Engineer: The target is the type I-E CRISPR-associated protein Cse2/CasB from Acetobacter: MSKDEKPKAEIALEWWKANIHPRDTKSRARALGARLRRGSQTKVLCEPEVHDLAKSLRFGPYRSDLIYRLVTILAEVRENDGRSLASIIGAGDKKLSPARFERLMRADDDTAIDYIRRAIIASGRRCNVRQLAGDILYWNEQTKSRWCFDYFGHSNATSETDTSKDIES

The starting design is a 63-residue minibinder: SLRERNRREMRALAKELEKEFKNAGGDEPERISDDIGAAKQLLIDPNATAEAMLAVIEKVKAN

Co-folded model of the target and the binder:
């Protein structure tokens, strides 16, 4: 059914590359990014570039909340990276605390926006943009499970003994 | 009426698709999301005809 069409995550990546990423060389991109990070849903949905994306994704009004979440989250990312966001914030000295990460995994869709944006800031505003876009578009239990494995570093390893504290009941 | 019956069927179908979406992996989430979107868009459209609803119902069931 969608085999002849570009994946929506790729469409979103190309949109980000055109409209958000060139903030240092295109004043229009810098201004748009700022409005998307700060604007109300109504103001964000009035941006011509946001409607261009909605058309490319074939989204109608039913998807207005999803397009709002997508563009406001992507506007926080400054640089494309090869690693997933969850991998970056879980690496080394956890850039986002495990308690905050757990809250994100348990959050409803509206609340998750704020936690994801905080995670992007904690990452140094860098992550795999294509993967992030796909994860936002298809934010389900399988996606959350993958984020958990990425955050804790278990994607390629068998379980390791940790030196964590006493058991909590 | 036919229109009312098709609305009820389409709403039930969308609900089942939402259950399926919850744990879908691979290429399935995009297909399921597109089908949910088609159904939900017609459910909020006051001018949706019985024929348009049936077309969406049949498209989704053909998957």

Where do they meet?

Analyst: Mainly at two target loops. Binder Phe21, Pro29, Glu30 and Ser33 gather around target Tyr138, while backbone hydrogen bonds from the end of the binder's first helix reach target Asn140 and Glu141. Along the second helix, Ser33 hydrogen-bonds to target Arg63, Lys40 and Ile44 rest on target Tyr62, and Glu30 and Asp34 form salt bridges with target Lys8.

Every structure and outcome here is computed, not measured. Each variant is built on the reference, meaning the best design so far, and compared with it.

Engineer: If we swap in Glu30Met/Asn63Phe, does the binder hold on any differently?

Analyst: Yes, it is predicted to hold far less well, with no reliable pose. Binder Glu30 pairs with target Lys8 and lies against Tyr138, whereas the binder's last residue, Asn63, has no lasting contact. Methionine cannot form a salt bridge, which makes position 30 the likelier cause, though the edits are not separated.

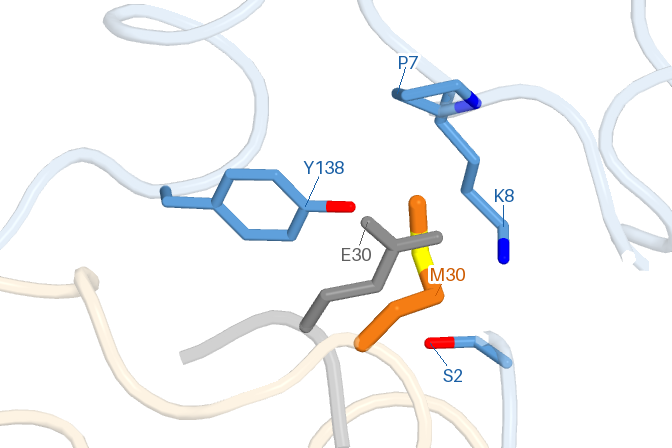
Glu30Met on the reference pose near target Lys8 and Tyr138, with the old side chain gray, the new one orange and target residues blue. Each close-up shows one of several predicted models, with close polar atoms joined by dashes; the text goes by what most predictions agree on, which may be fewer bonds.

Engineer: Is Phe21Ile/Glu30Arg predicted to bind more strongly?

Analyst: No, it appears to bind much more weakly, and its placement is uncertain. Isoleucine removes the binder ring that lies against target Tyr138 and Asn140, while arginine puts a positive charge beside target Lys8. Either could be responsible.

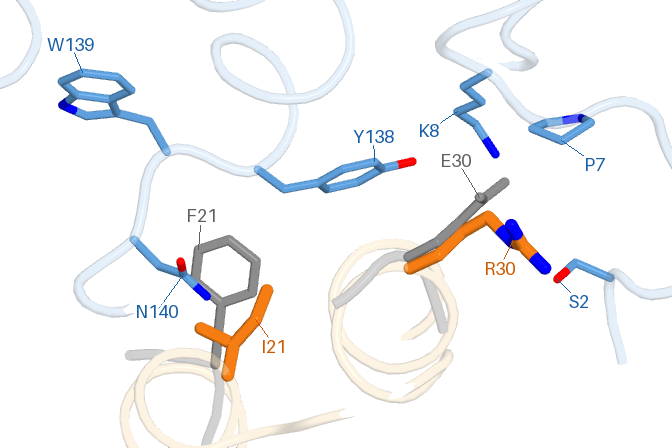
Phe21Ile/Glu30Arg on the reference pose near target Lys8, Tyr138 and Asn140.

Engineer: Does Ile36Gln represent an improvement?

Analyst: No, a large predicted regression, without a dependable binding mode. Binder Ile36, in the second helix, only grazes target Tyr62 and Arg63, so contacts explain little. A polar residue here may disturb the binder's own hydrophobic packing.

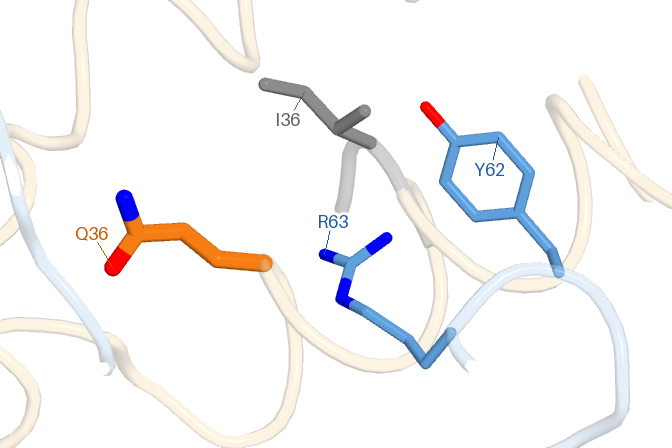
Ile36Gln on the reference pose beside target Tyr62 and Arg63.

Engineer: Does Lys22Leu change the binder's grip?

Analyst: Yes, the modelled grip is far weaker, and no clear pose emerges. Binder Lys22 makes a backbone-to-backbone hydrogen bond with target Glu141, which leucine could also make in principle. Perhaps a positive, flexible side chain suits that acidic neighbor better.

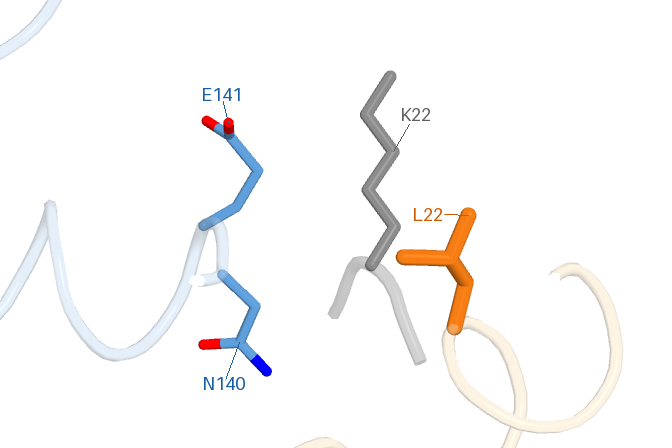
Lys22Leu on the reference pose near target Asn140 and Glu141.

Engineer: Is Met10Leu expected to bind more strongly?

Analyst: Yes, it appears stronger in the prediction, and it becomes the reference. Neither side chain at this first-helix position keeps a contact with the target, so the interface offers no explanation. Leucine may help the binder's helices sit together.

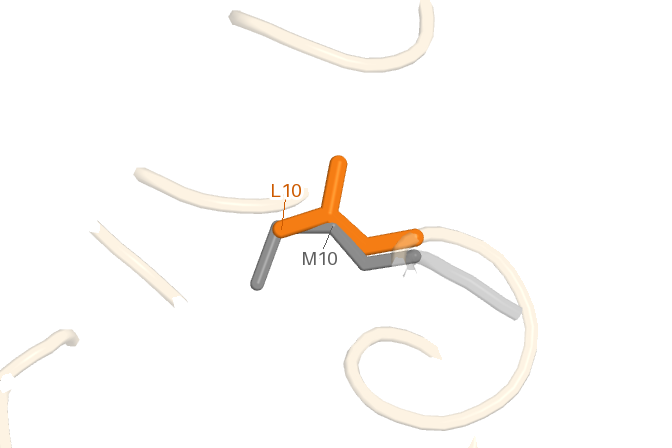
Met10Leu, with no target residue close enough to be drawn.

Engineer: Is Asn23Ala an improvement?

Analyst: No, it is computed to be a large step back. Binder Asn23 brushes target Asn140, Glu141 and Gln142. Alanine makes a backbone hydrogen bond to Gln142, but binder Lys22 stops packing against Glu141. The end of the helix may shift unfavorably; an extra hydrogen bond does not guarantee a better design.

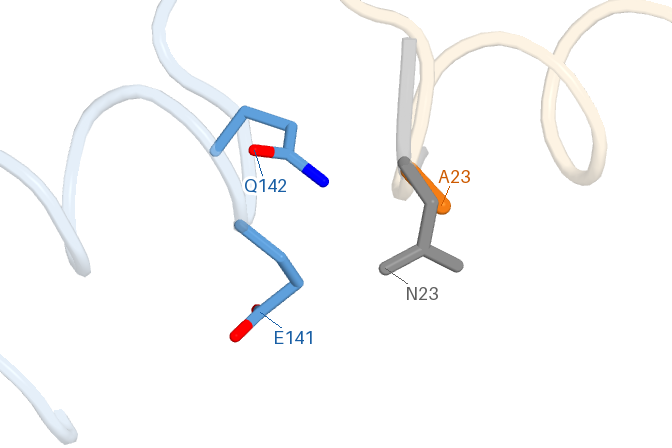
Asn23Ala beside target Glu141 and Gln142.

Engineer: With Phe21Ala/Ser33Leu, does the binder hold on differently?

Analyst: Yes, its predicted hold is far poorer, with no trustworthy placement. Alanine strips away the binder ring beside target Tyr138 and Asn140. Leucine replaces the small serine that touches Tyr138 and hydrogen-bonds to target Arg63, removing a hydroxyl and adding bulk. This pair cannot show which matters more.

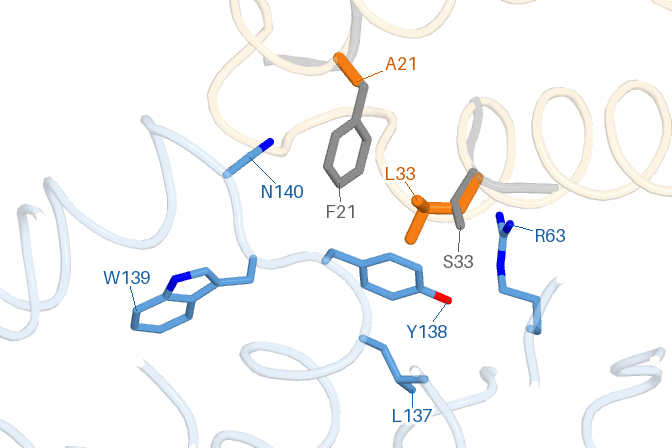
Phe21Ala/Ser33Leu on the reference pose near target Arg63, Tyr138 and Asn140.

Engineer: Is Phe21Ala alone predicted to bind more strongly than the reference?

Analyst: No, predicted binding is much weaker, again without a settled pose. A methyl group presumably cannot cover target Tyr138 and Asn140 as phenylalanine does. This edit is enough to account for the previous result, leaving the effect of Ser33Leu unknown.

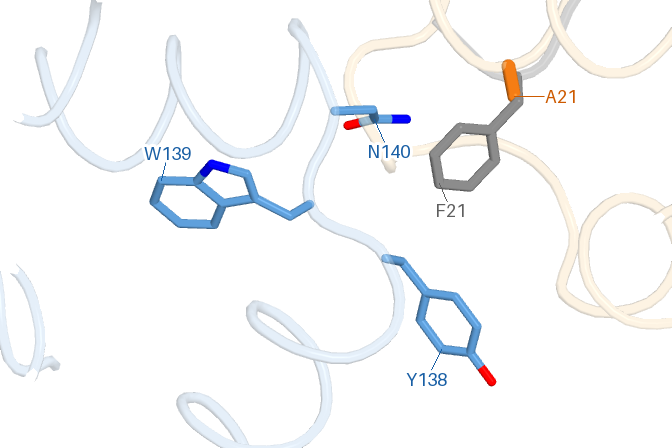
Phe21Ala on the reference pose near target Tyr138, Trp139 and Asn140.

Engineer: Does Pro29Val/Gly37Ala represent an improvement?

Analyst: Yes, a predicted improvement, and both edits join Leu10 in the reference. Binder Val29 sits against target Tyr138, as proline does. Gly37 hardly reaches target Tyr62 and Arg63, whereas alanine packs against both. Binder Ser33 loses its hydrogen bonds to Arg63, but Asp34 gains a salt bridge with that arginine, and Glu30 now packs against target Lys8.

Alanine plausibly fills a small gap and steadies the second helix, although neither edit can take the credit alone.

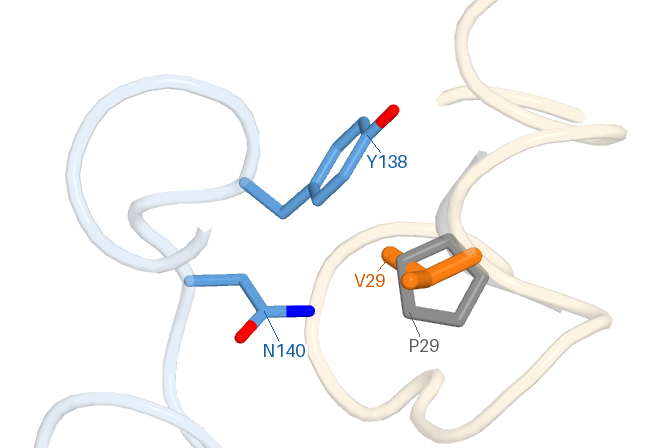
Pro29Val beside target Tyr138 and Asn140.

Engineer: If we swap in Ala37Lys, does the hold change?

Analyst: Yes, it falls sharply in the model, and the pose becomes uncertain. Binder Ala37 fits against target Tyr62 and Arg63. Lysine probably crowds that space and brings a like charge close to the arginine.

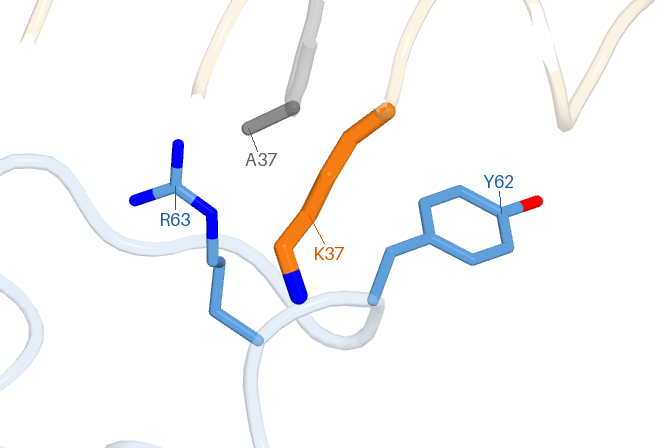
Ala37Lys beside target Tyr62 and Arg63.

Engineer: Is Val29Ile predicted to bind more strongly?

Analyst: No, it appears to bind more weakly, so valine stays. Both binder side chains lean on target Tyr138, and the contacts do not explain the difference. The position may prefer something as compact as valine or proline.

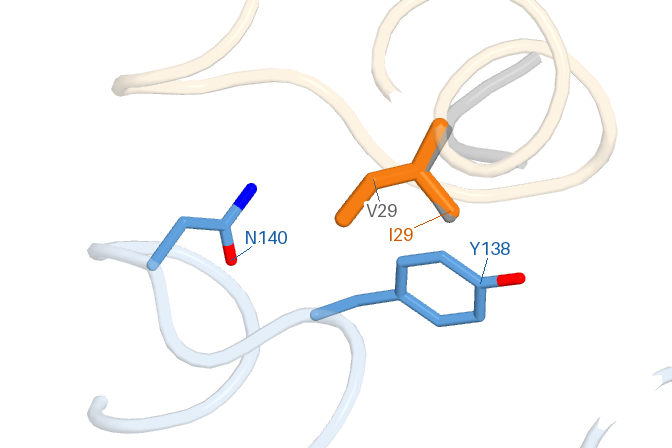
Val29Ile beside target Tyr138 and Asn140.

Engineer: Does Phe21Gly improve binding?

Analyst: No, the prediction is a large regression, with no convincing pose. Glycine leaves no side chain to meet target Tyr138 and Asn140, and may also loosen the helix that presents the binder's backbone to Asn140. As with alanine, losing the ring seems costly.

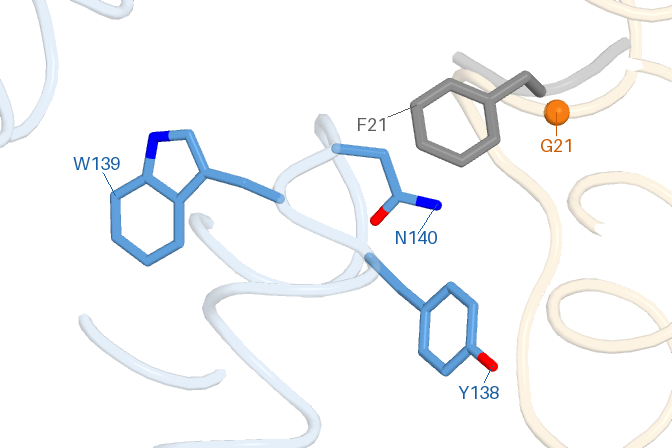
Phe21Gly near target Tyr138, Trp139 and Asn140.

Engineer: Does Phe21Val/Glu30Ser hold onto the target any differently?

Analyst: Yes, it is expected to hold far more weakly, and cannot be placed reliably. In this reference, binder Glu30 packs against target Lys8 and Tyr138, forming a salt bridge with the first and a hydrogen bond with the second. Serine is short and uncharged, while valine lacks the ring of Phe21. Both probably thin the contact around Tyr138, but their shares are unknown.

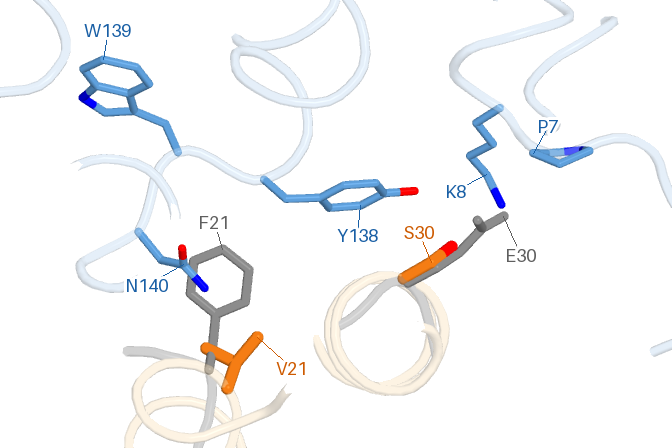
Phe21Val/Glu30Ser on the reference pose near target Lys8, Tyr138 and Asn140.

Engineer: Is Lys40Met predicted to bind more strongly?

Analyst: No, it appears comparable, and the reference keeps lysine. Both binder residues lie against target Tyr62, suggesting that this contact uses the long nonpolar part of the side chain more than its charge.

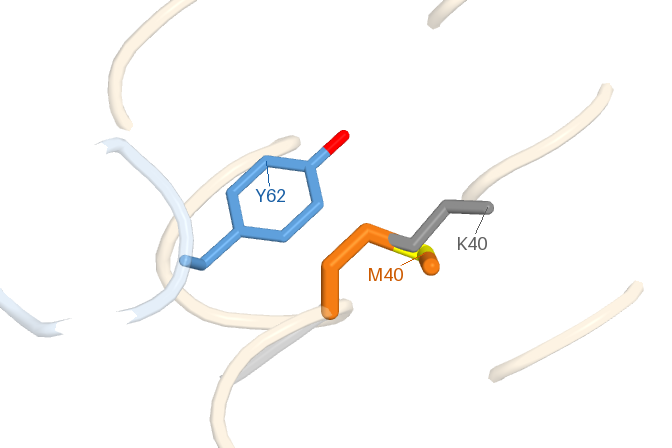
Lys40Met beside target Tyr62.

Engineer: Does Ala24Pro/Lys40Pro represent an improvement?

Analyst: No, a large computed regression, with the pose in doubt. Binder Ala24, in the loop after the first helix, hydrogen-bonds through its backbone to target Asn140, and proline restricts that backbone. At position 40, proline removes the long chain resting on target Tyr62 and may kink the second helix. Either could suffice.

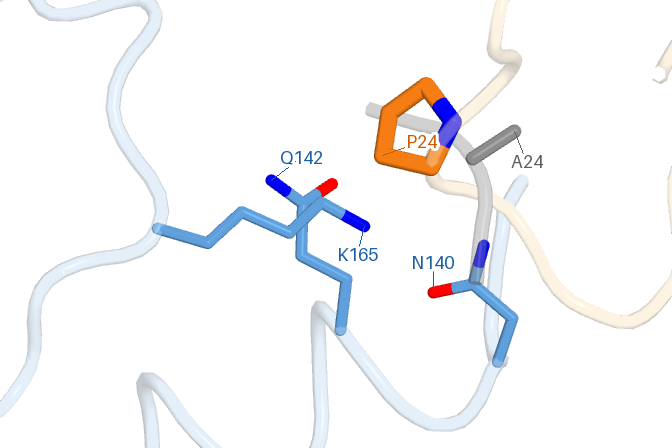
Ala24Pro on the reference pose near target Asn140 and Gln142.

Engineer: If we swap in Gln41Asp, does the binder hold on differently?

Analyst: Yes, it is predicted to hold on far better, and it becomes the reference. Binder Gln41 only skims target Gly60, Pro61 and Tyr62. Aspartate packs against Gly60 and hydrogen-bonds to the backbone of Tyr62. Binder Ile44 also gains contact with Pro61, while Ala37 loses its packing on Tyr62. A short carboxylate is well suited to accepting a hydrogen bond from an exposed backbone NH, and probably seats the helix more snugly on this loop.

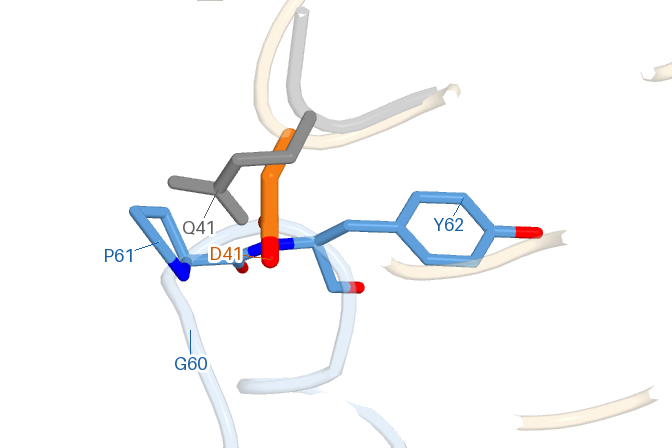
Gln41Asp beside target Gly60, Pro61 and Tyr62.

Engineer: Which design is best overall?

Analyst: The one carrying Met10Leu/Pro29Val/Gly37Ala/Gln41Asp. It is predicted to bind far better than the start, with a confidently modelled interface. Its sequence is: SLRERNRRELRALAKELEKEFKNAGGDEVERISDDIAAAKDLLIDPNATAEAMLAVIEKVKAN

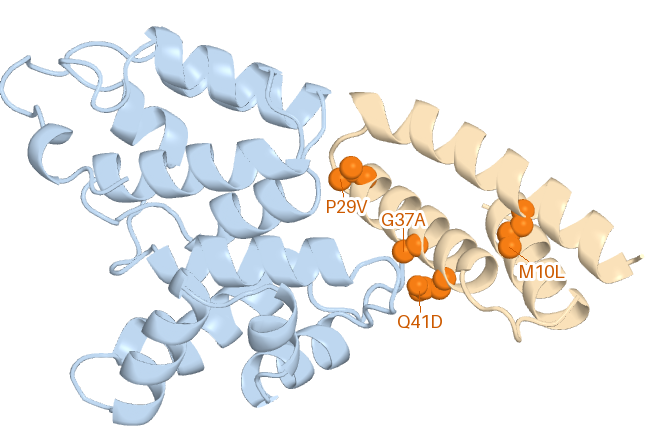
The final complex, with the target pale blue, the binder pale orange and side chains that differ from the start as orange spheres.

Engineer: What does this target want from a binder?

Analyst: The predictions favor a binder that spans both loops. Around target Tyr138 and Asn140, they favor the large aromatic Phe21 and a compact residue such as valine at binder position 29. The backbone of binder residues 22, 24 and 25 hydrogen-bonds to target Glu141, Asn140 and Gln142, respectively, and Lys22 and Asn23 are best kept.

Binder Glu30 and Asp34 complement target Lys8, with Asp34 also reaching Arg63, although neither acid is tested alone. At the Gly60 to Arg63 loop, the predictions favor Asp41 for the exposed backbone and a small residue at 37. Binder Ile36, Ile44 and a long side chain at 40, either lysine or methionine, cover target Tyr62. Away from the interface, leucine is preferred to methionine at binder position 10.

The predictions argue against shrinking Phe21, enlarging Val29, or placing glutamine at 36 or lysine at 37. Replacing Glu30 and putting proline at 24 or 40 also look risky, though that evidence comes only from paired edits.